The starting design is a 68-residue minibinder that lays two helices against the strands and loops of a head decoration protein from Vibrio.

Target sequence: MEETEYTPDNSLLSPPVTTRGVIKAGEAFAPLTPLMRDDVDTATLVVWDGTPGTAVAMSARTITDTGADQTSVIYPQGGFRISSVNWPETVVTVKAKRAAFIGSAIYVDDDA

Starting design: SLEDLRLVAEHERIAREAVAKRRREGASRAAVRNALAVLHRGVKRRAKDANLVRDFKRKLDRLLRAYQ

In silico complex, binder last:
Amino acid sequence: MEETEYTPDNSLLSPPVTTRGVIKAGEAFAPLTPLMRDDVDTATLVVWDGTPGTAVAMSARTITDTGADQTSVIYPQGGFRISSVNWPETVVTVKAKRAAFIGSAIYVDDDA
Amino acid sequence: SLEDLRLVAEHERIAREAVAKRRREGASRAAVRNALAVLHRGVKRRAKDANLVRDFKRKLDRLLRAYQ
Repeated sequence: MEETEYTPDNSLLSPPVTTRGVIKAGEAFAPLTPLMRDDVDTATLVVWDGTPGTAVAMSARTITDTGADQTSVIYPQGGFRISSVNWPETVVTVKAKRAAFIGSAIYVDDDA
Repeated sequence: SLEDLRLVAEHERIAREAVAKRRREGASRAAVRNALAVLHRGVKRRAKDANLVRDFKRKLDRLLRAYQ
């Protein structure tokens, strides 16, 4: 058993491309957490809730809740190893994990 | 609605499993809170009955208070 916050070198299937995104107040997460747009303030990102096709970015930094919106580095595109991603509890199958980012510039795969 | 009841029941089951897993792993209370917050958001986004969402949140808060 273990729960870990790390981004090992083999987590990425592609060269990293980063940008900045605004994380909604109240959010906290580890690197490599799928993110989606908030339903109310669509200029902010929140942890992806498992709804297929709504994940738009991958977290690049640990975020802790400060009570305010925070600008953070995120991945807007790229390939990521499925086993390295911090998936929500409701998403357990490879099929559902692949469905997270359909329509975005992000893909996930178990390719070794 | 019946759909909302099913959604909430499934997320409640998953919440209990998520807490049990984290207890076995020795995870922090903060890790549990974060996992439960994602489940709450999923129900809040999908359910139409605000009373069911509020009741679900209360159940999640109880799980968190009982953690360690």

From helix 1, H11 rests on target T90, I14 on E89 and T90, and A18 on E89, while R22 forms a salt bridge with E89. From helix 2, N34 meets target A28 and V38 meets V47. Binder R41 pairs with target E27, lies against M36, V46 and D49, and hydrogen-bonds to the V47 backbone. Binder R45 touches target M36 and pairs with D39 and D49.

All structures and binding verdicts here come from computation, not experiment. Each variant is made from the template, the best design so far, and judged against it.

## Variant 1: R46H

Binder R46, in helix 2, has no steady contact with the target. Histidine here is predicted to be damaging. The variant cannot be placed with confidence, but losing positive charge near an acidic surface may be the cost.

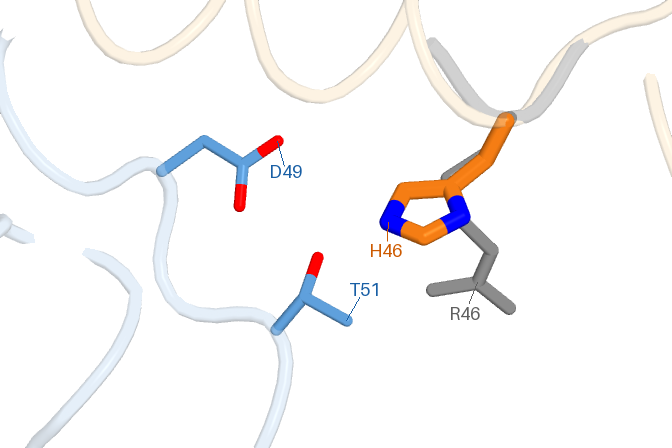
R46H overlaid on the template's pose, with the old side chain gray, the new one orange, and target D49 and T51 blue. These views use one predicted model apiece and draw its polar contacts as dashes; the text follows the consensus of the predictions, so the two can differ.

## Variant 2: R6K

Lysine replaces R6, a helix 1 residue with no lasting target partner. The mutation is predicted to be tolerated, but is not kept. The pose is uncertain, though conserving charge outside the interface plausibly changes little.

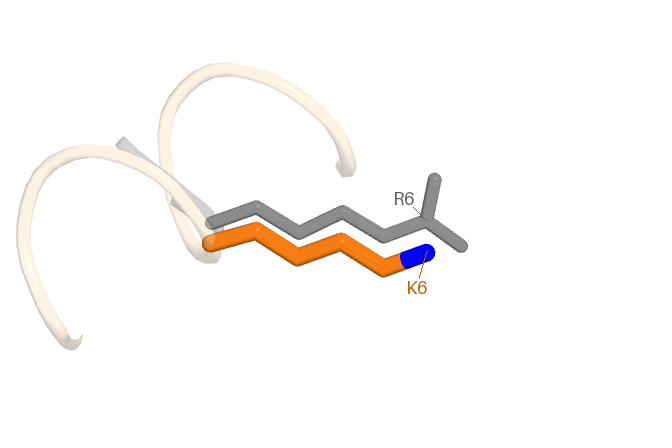
R6K, with no target residue near enough to draw.

## Variant 3: H11I

H11, which rests on target T90, becomes isoleucine. The result is a poorer predicted binder. No reliable pose emerges; a branched aliphatic side chain may fit this spot less well than the polar ring.

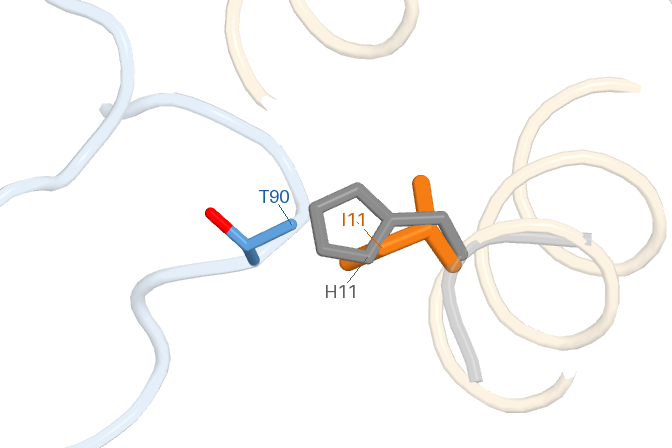
H11I overlaid on the template's pose, beside target T90.

## Variant 4: R22H

Histidine takes the place of R22, the salt-bridge partner of target E89. This variant is inferior by the score. Its placement is unresolved, but a shorter, mostly neutral side chain probably cannot sustain the ion pair.

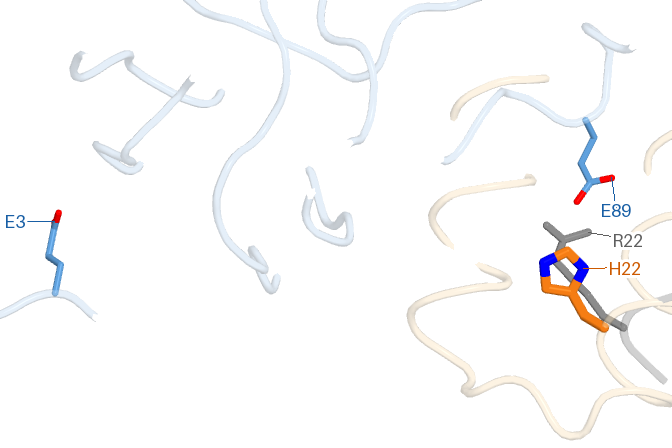
R22H with target E3 and E89.

## Variant 5: E25R

This mutation reverses the charge of E25, which lies in helix 1 without a steady target contact. It is predicted to be damaging. With no dependable pose, the contacts offer no explanation, but extra positive charge evidently does not help everywhere.

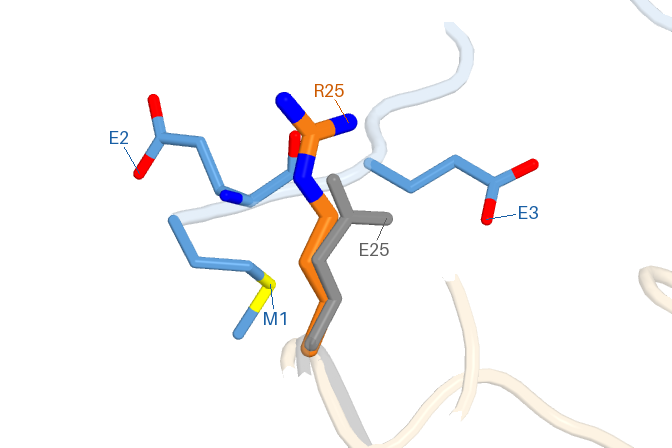
E25R overlaid on the template's pose, near target M1, E2 and E3.

## Variant 6: N34S and A37K

In helix 2, serine replaces N34, which lies against target A28, and lysine replaces A37, which has no steady partner. The variant is a far better predicted binder and becomes the template. K37 forms a salt bridge with target E27 and a hydrogen bond to the G26 backbone, while S34 only grazes A28. The lysine's reach and charge seem well suited to this loop, although neither mutation is tested alone.

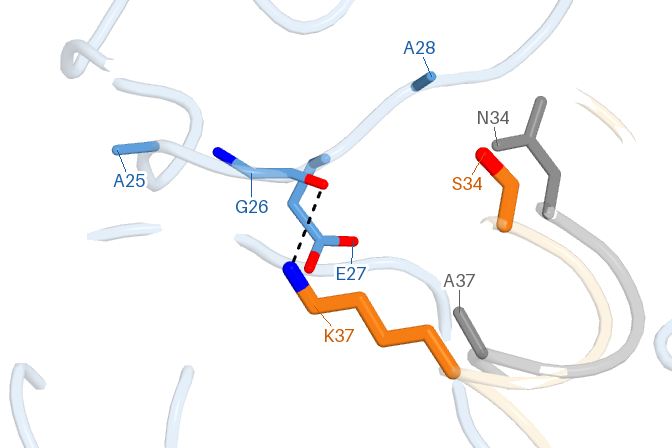
N34S and A37K with target A25, G26, E27 and A28.

## Variant 7: G42Y

G42 of helix 2, in faint contact with target D49, becomes tyrosine. By the score, the variant is inferior. The ring settles against target D49 and G50, yet its bulk may hinder the helix's close approach to that loop.

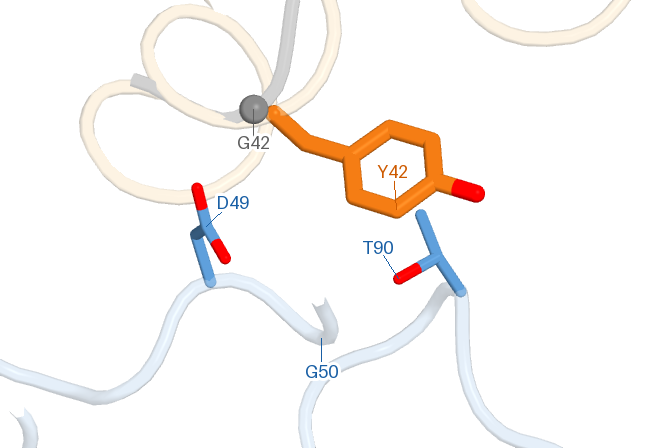
G42Y with target D49, G50 and T90.

## Variant 8: H11Y

Tyrosine replaces H11 over target T90. The exchange is predicted to be tolerated, and the template keeps histidine. Y11 maintains the contact, suggesting that one polar ring can stand in for another, and binder S34 gains a hydrogen bond to the target A28 backbone.

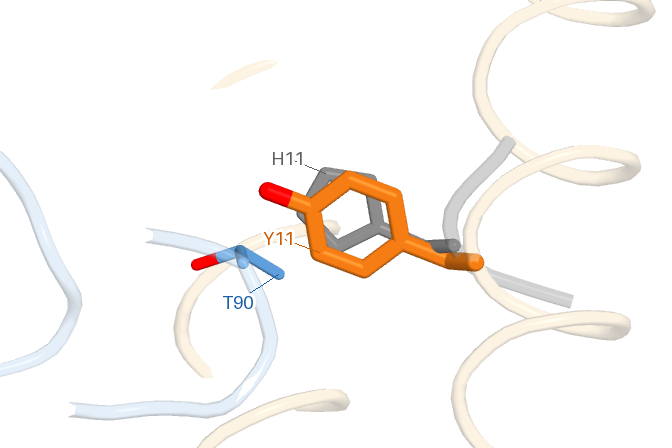
H11Y with target T90.

## Variant 9: A18H and R46H

Histidines replace A18, which touches target E89, and R46, which in this template hydrogen-bonds to target T51. Together they are predicted to be severely damaging, and the binder has no well-defined placement. Crowding at position 18 and loss of the arginine could both contribute.

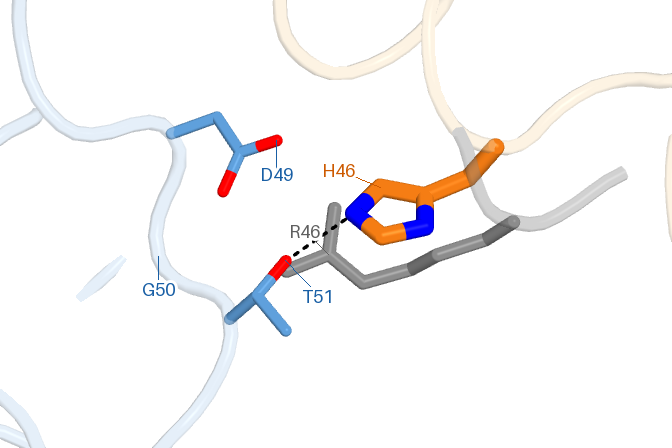
The R46H mutation with target D49, G50 and T51.

## Variant 10: A18L and R41T

A18, beside target E89, becomes leucine, while R41, which engages target E27, M36, V46, V47 and D49, becomes threonine. A far poorer predicted binder results, with no trustworthy pose. Threonine lacks the length and charge to reproduce the arginine's network, a likely cause, though the larger leucine may share the blame.

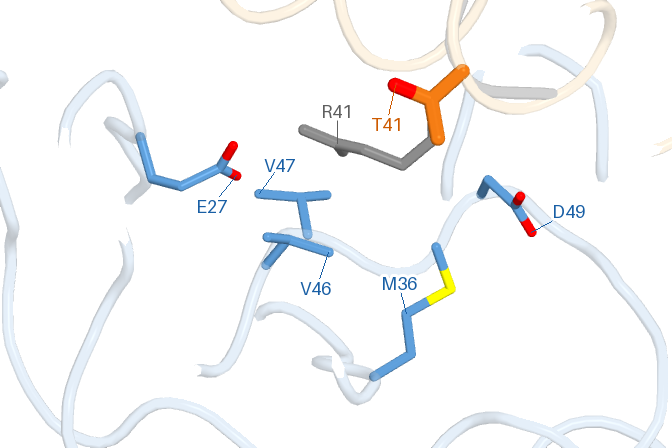
R41T overlaid on the template's pose, with target E27, M36, V46, V47 and D49.

## Variant 11: L39F

Phenylalanine replaces L39, a helix 2 residue that just brushes target T90. The mutation is predicted to be advantageous and joins N34S and A37K in the template. F39 sits against T90, probably because the broad ring fills space that leucine leaves open. Elsewhere, binder R46 gains a hydrogen bond to the target D49 backbone, and A18 loses contact with target E89.

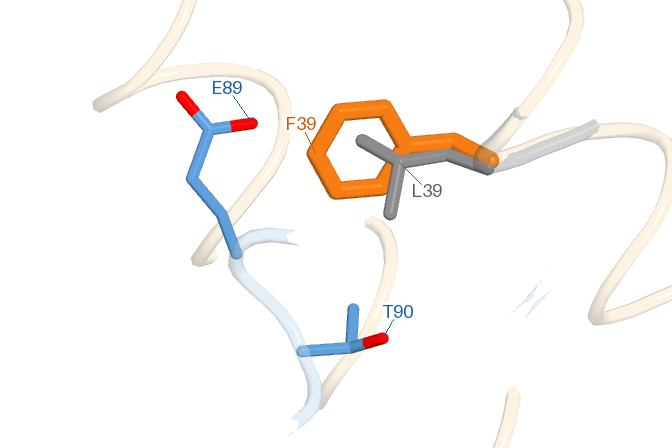
L39F with target E89 and T90.

## Variant 12: G42Y

With F39 present, tyrosine again replaces G42, which still grazes target D49. The variant is far inferior by the score. Y42 meets target G50 and T90, and binder A18 and S34 gain contacts with target E89 and A28, respectively. However, I14 leaves target T90, and both R41 and R45 leave target M36. The ring appears to win its place by displacing useful packing.

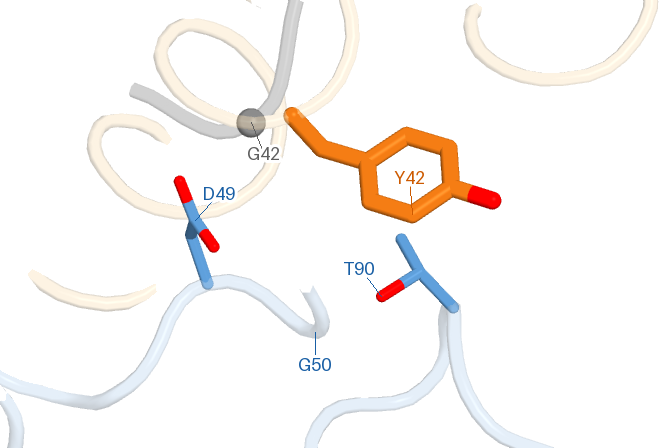
G42Y beside target D49, G50 and T90.

## Variant 13: R46H

R46 now hydrogen-bonds to target T51 and the D49 backbone. Changing it to histidine gives a poorer predicted binder. H46 lies against T51 but makes neither bond, which may explain the decline. Binder R45 also shifts, losing target M36 while adding contacts with D49 and T51, and A18 regains target E89.

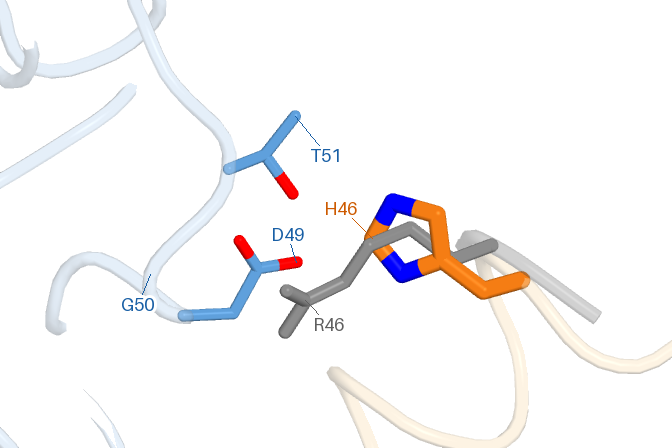
R46H with target D49, G50 and T51.

## Variant 14: G42R and R45Y

Arginine replaces G42, at the edge of target D49, and tyrosine replaces R45, which pairs with target D39 and D49 and touches M36 and T51. The combination is predicted to be strongly damaging. The pose is uncertain, but tyrosine cannot form those salt bridges, and bulk at position 42 may add to the penalty.

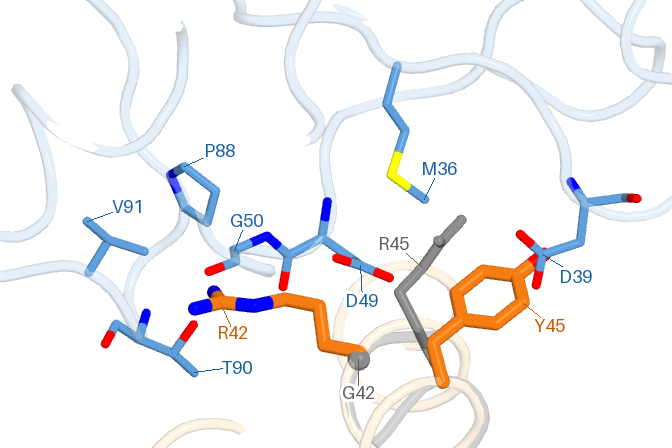
G42R and R45Y overlaid on the template's pose, with target residues including M36, D39, D49 and T90.

## Variant 15: V38T

V38, seated on target V47, becomes the similarly shaped threonine. The score is about level, and valine stays. T38 touches target V47 and D49; binder R33 pairs with target D65, and S34 engages target E27 and A28. These gains may be offset as K37 loses its bond to target G26 and R41 its contact with target M36.

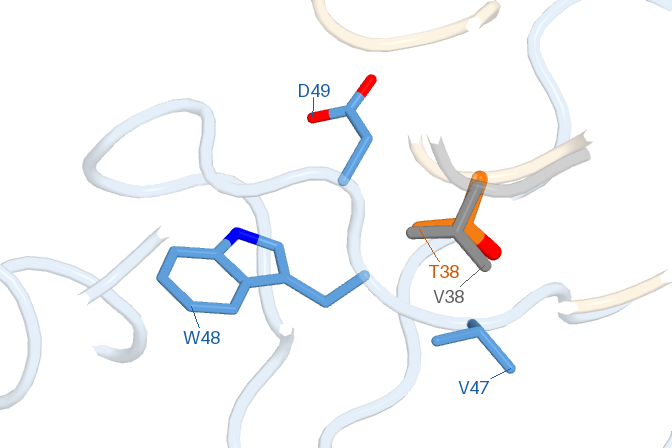
V38T with target V47, W48 and D49.

## Variant 16: R45F and R46H

Phenylalanine replaces R45, the partner of target D39 and D49, and histidine replaces R46, which bonds to target D49 and T51. This is a much poorer predicted binder that cannot be reliably positioned. Removing both charges beside the aspartates is the probable cause, though the effects are not separated.

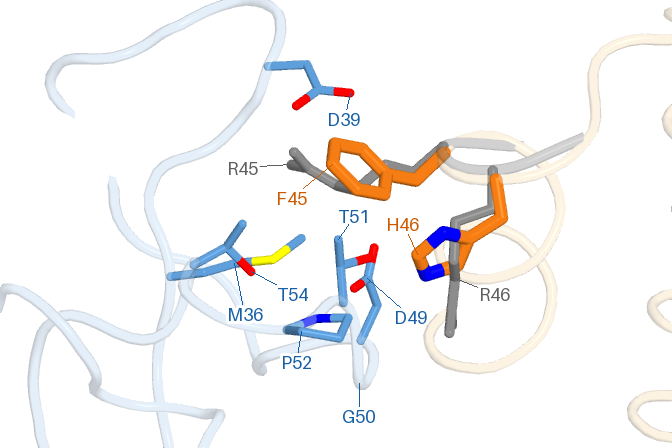
R45F and R46H overlaid on the template's pose, with target residues including M36, D39, D49 and T51.

## Variant 17: I14R

I14, which spans target E89 and T90 from helix 1, becomes arginine. The mutation is predicted to be tolerated and is not carried forward. R14 hydrogen-bonds to the target T90 backbone and reaches V92, while binder F39 and R46 gain packing with target E89 and T51, respectively. H11 loses target T90 and R46 its bond to target D49, so the trade seems even.

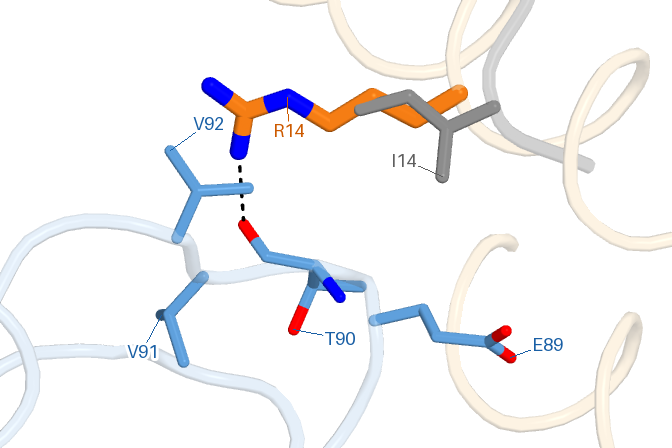
I14R with target E89, T90, V91 and V92.

## Variant 18: H11F

Phenylalanine replaces H11 against target T90. The score marks this variant as inferior. F11 keeps that contact, and binder A18, R45 and R46 gain others, but R41 loses target M36. Since isoleucine also scores poorly and tyrosine holds level, albeit in earlier templates, the position may prefer a ring with a polar group.

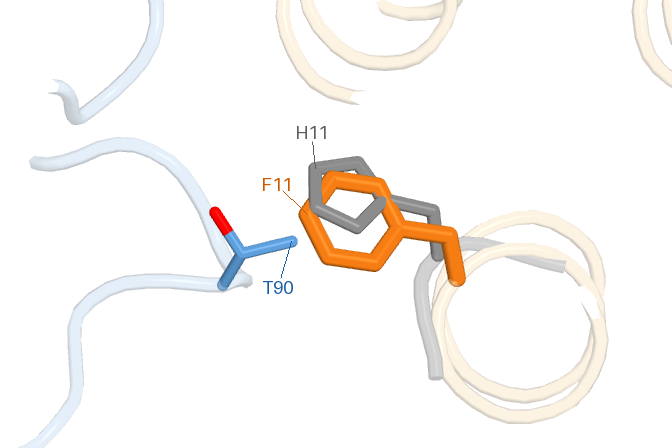
H11F with target T90.

## Variant 19: S34M

S34, which only skims target G26 and A28, becomes methionine. The variant is far superior by the score and becomes the template. M34 lies across target E27, A28 and V47, and binder R46 gains packing against target T51. The long, flexible, nonpolar side chain probably covers surface that serine cannot reach.

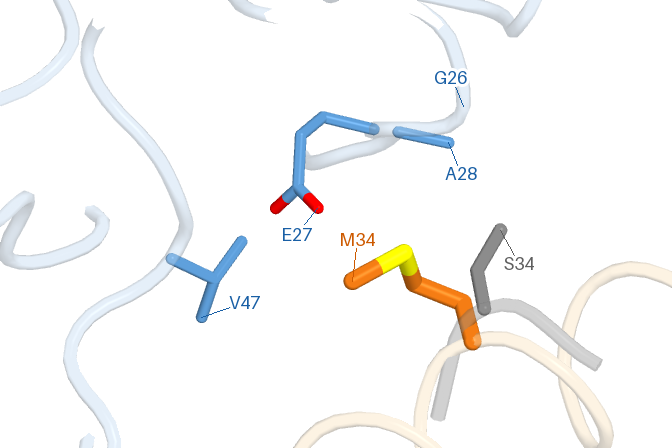
S34M with target G26, E27, A28 and V47.

## What the target favors

The best design overall is variant 19, a far better predicted binder than the start, with a confidently modelled interface. It differs from the start by N34M, A37K and L39F.

Final design: SLEDLRLVAEHERIAREAVAKRRREGASRAAVRMALKVFHRGVKRRAKDANLVRDFKRKLDRLLRAYQ

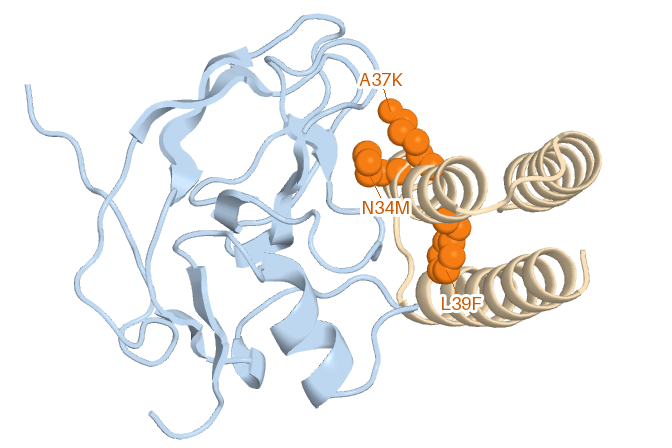
The final complex, with the target pale blue, the binder pale orange, and side chains that differ from the start as orange spheres.

The predictions favor long, positively charged side chains along binder helix 2: K37 and R41 facing target E27, R45 between target D39 and D49, and R46 beside target T51. They also favor nonpolar packing alongside these charges, with methionine at 34 over target A28 and V47, and phenylalanine at 39 on target T90. Position 38 accepts valine or threonine against target V47.

Helix 1 covers target E89 and T90. Here the predictions prefer arginine at 22 and histidine or tyrosine at 11, while position 14 accepts isoleucine or arginine.

They disfavor bulk in place of binder G42, histidine at 22 or 46, wholly nonpolar residues at 11, and charge reversal at 25. Replacing R41 or R45 and enlarging A18 also look unwise, although that evidence comes only from paired mutations. New contacts appear to improve predicted binding when they leave the existing network largely intact.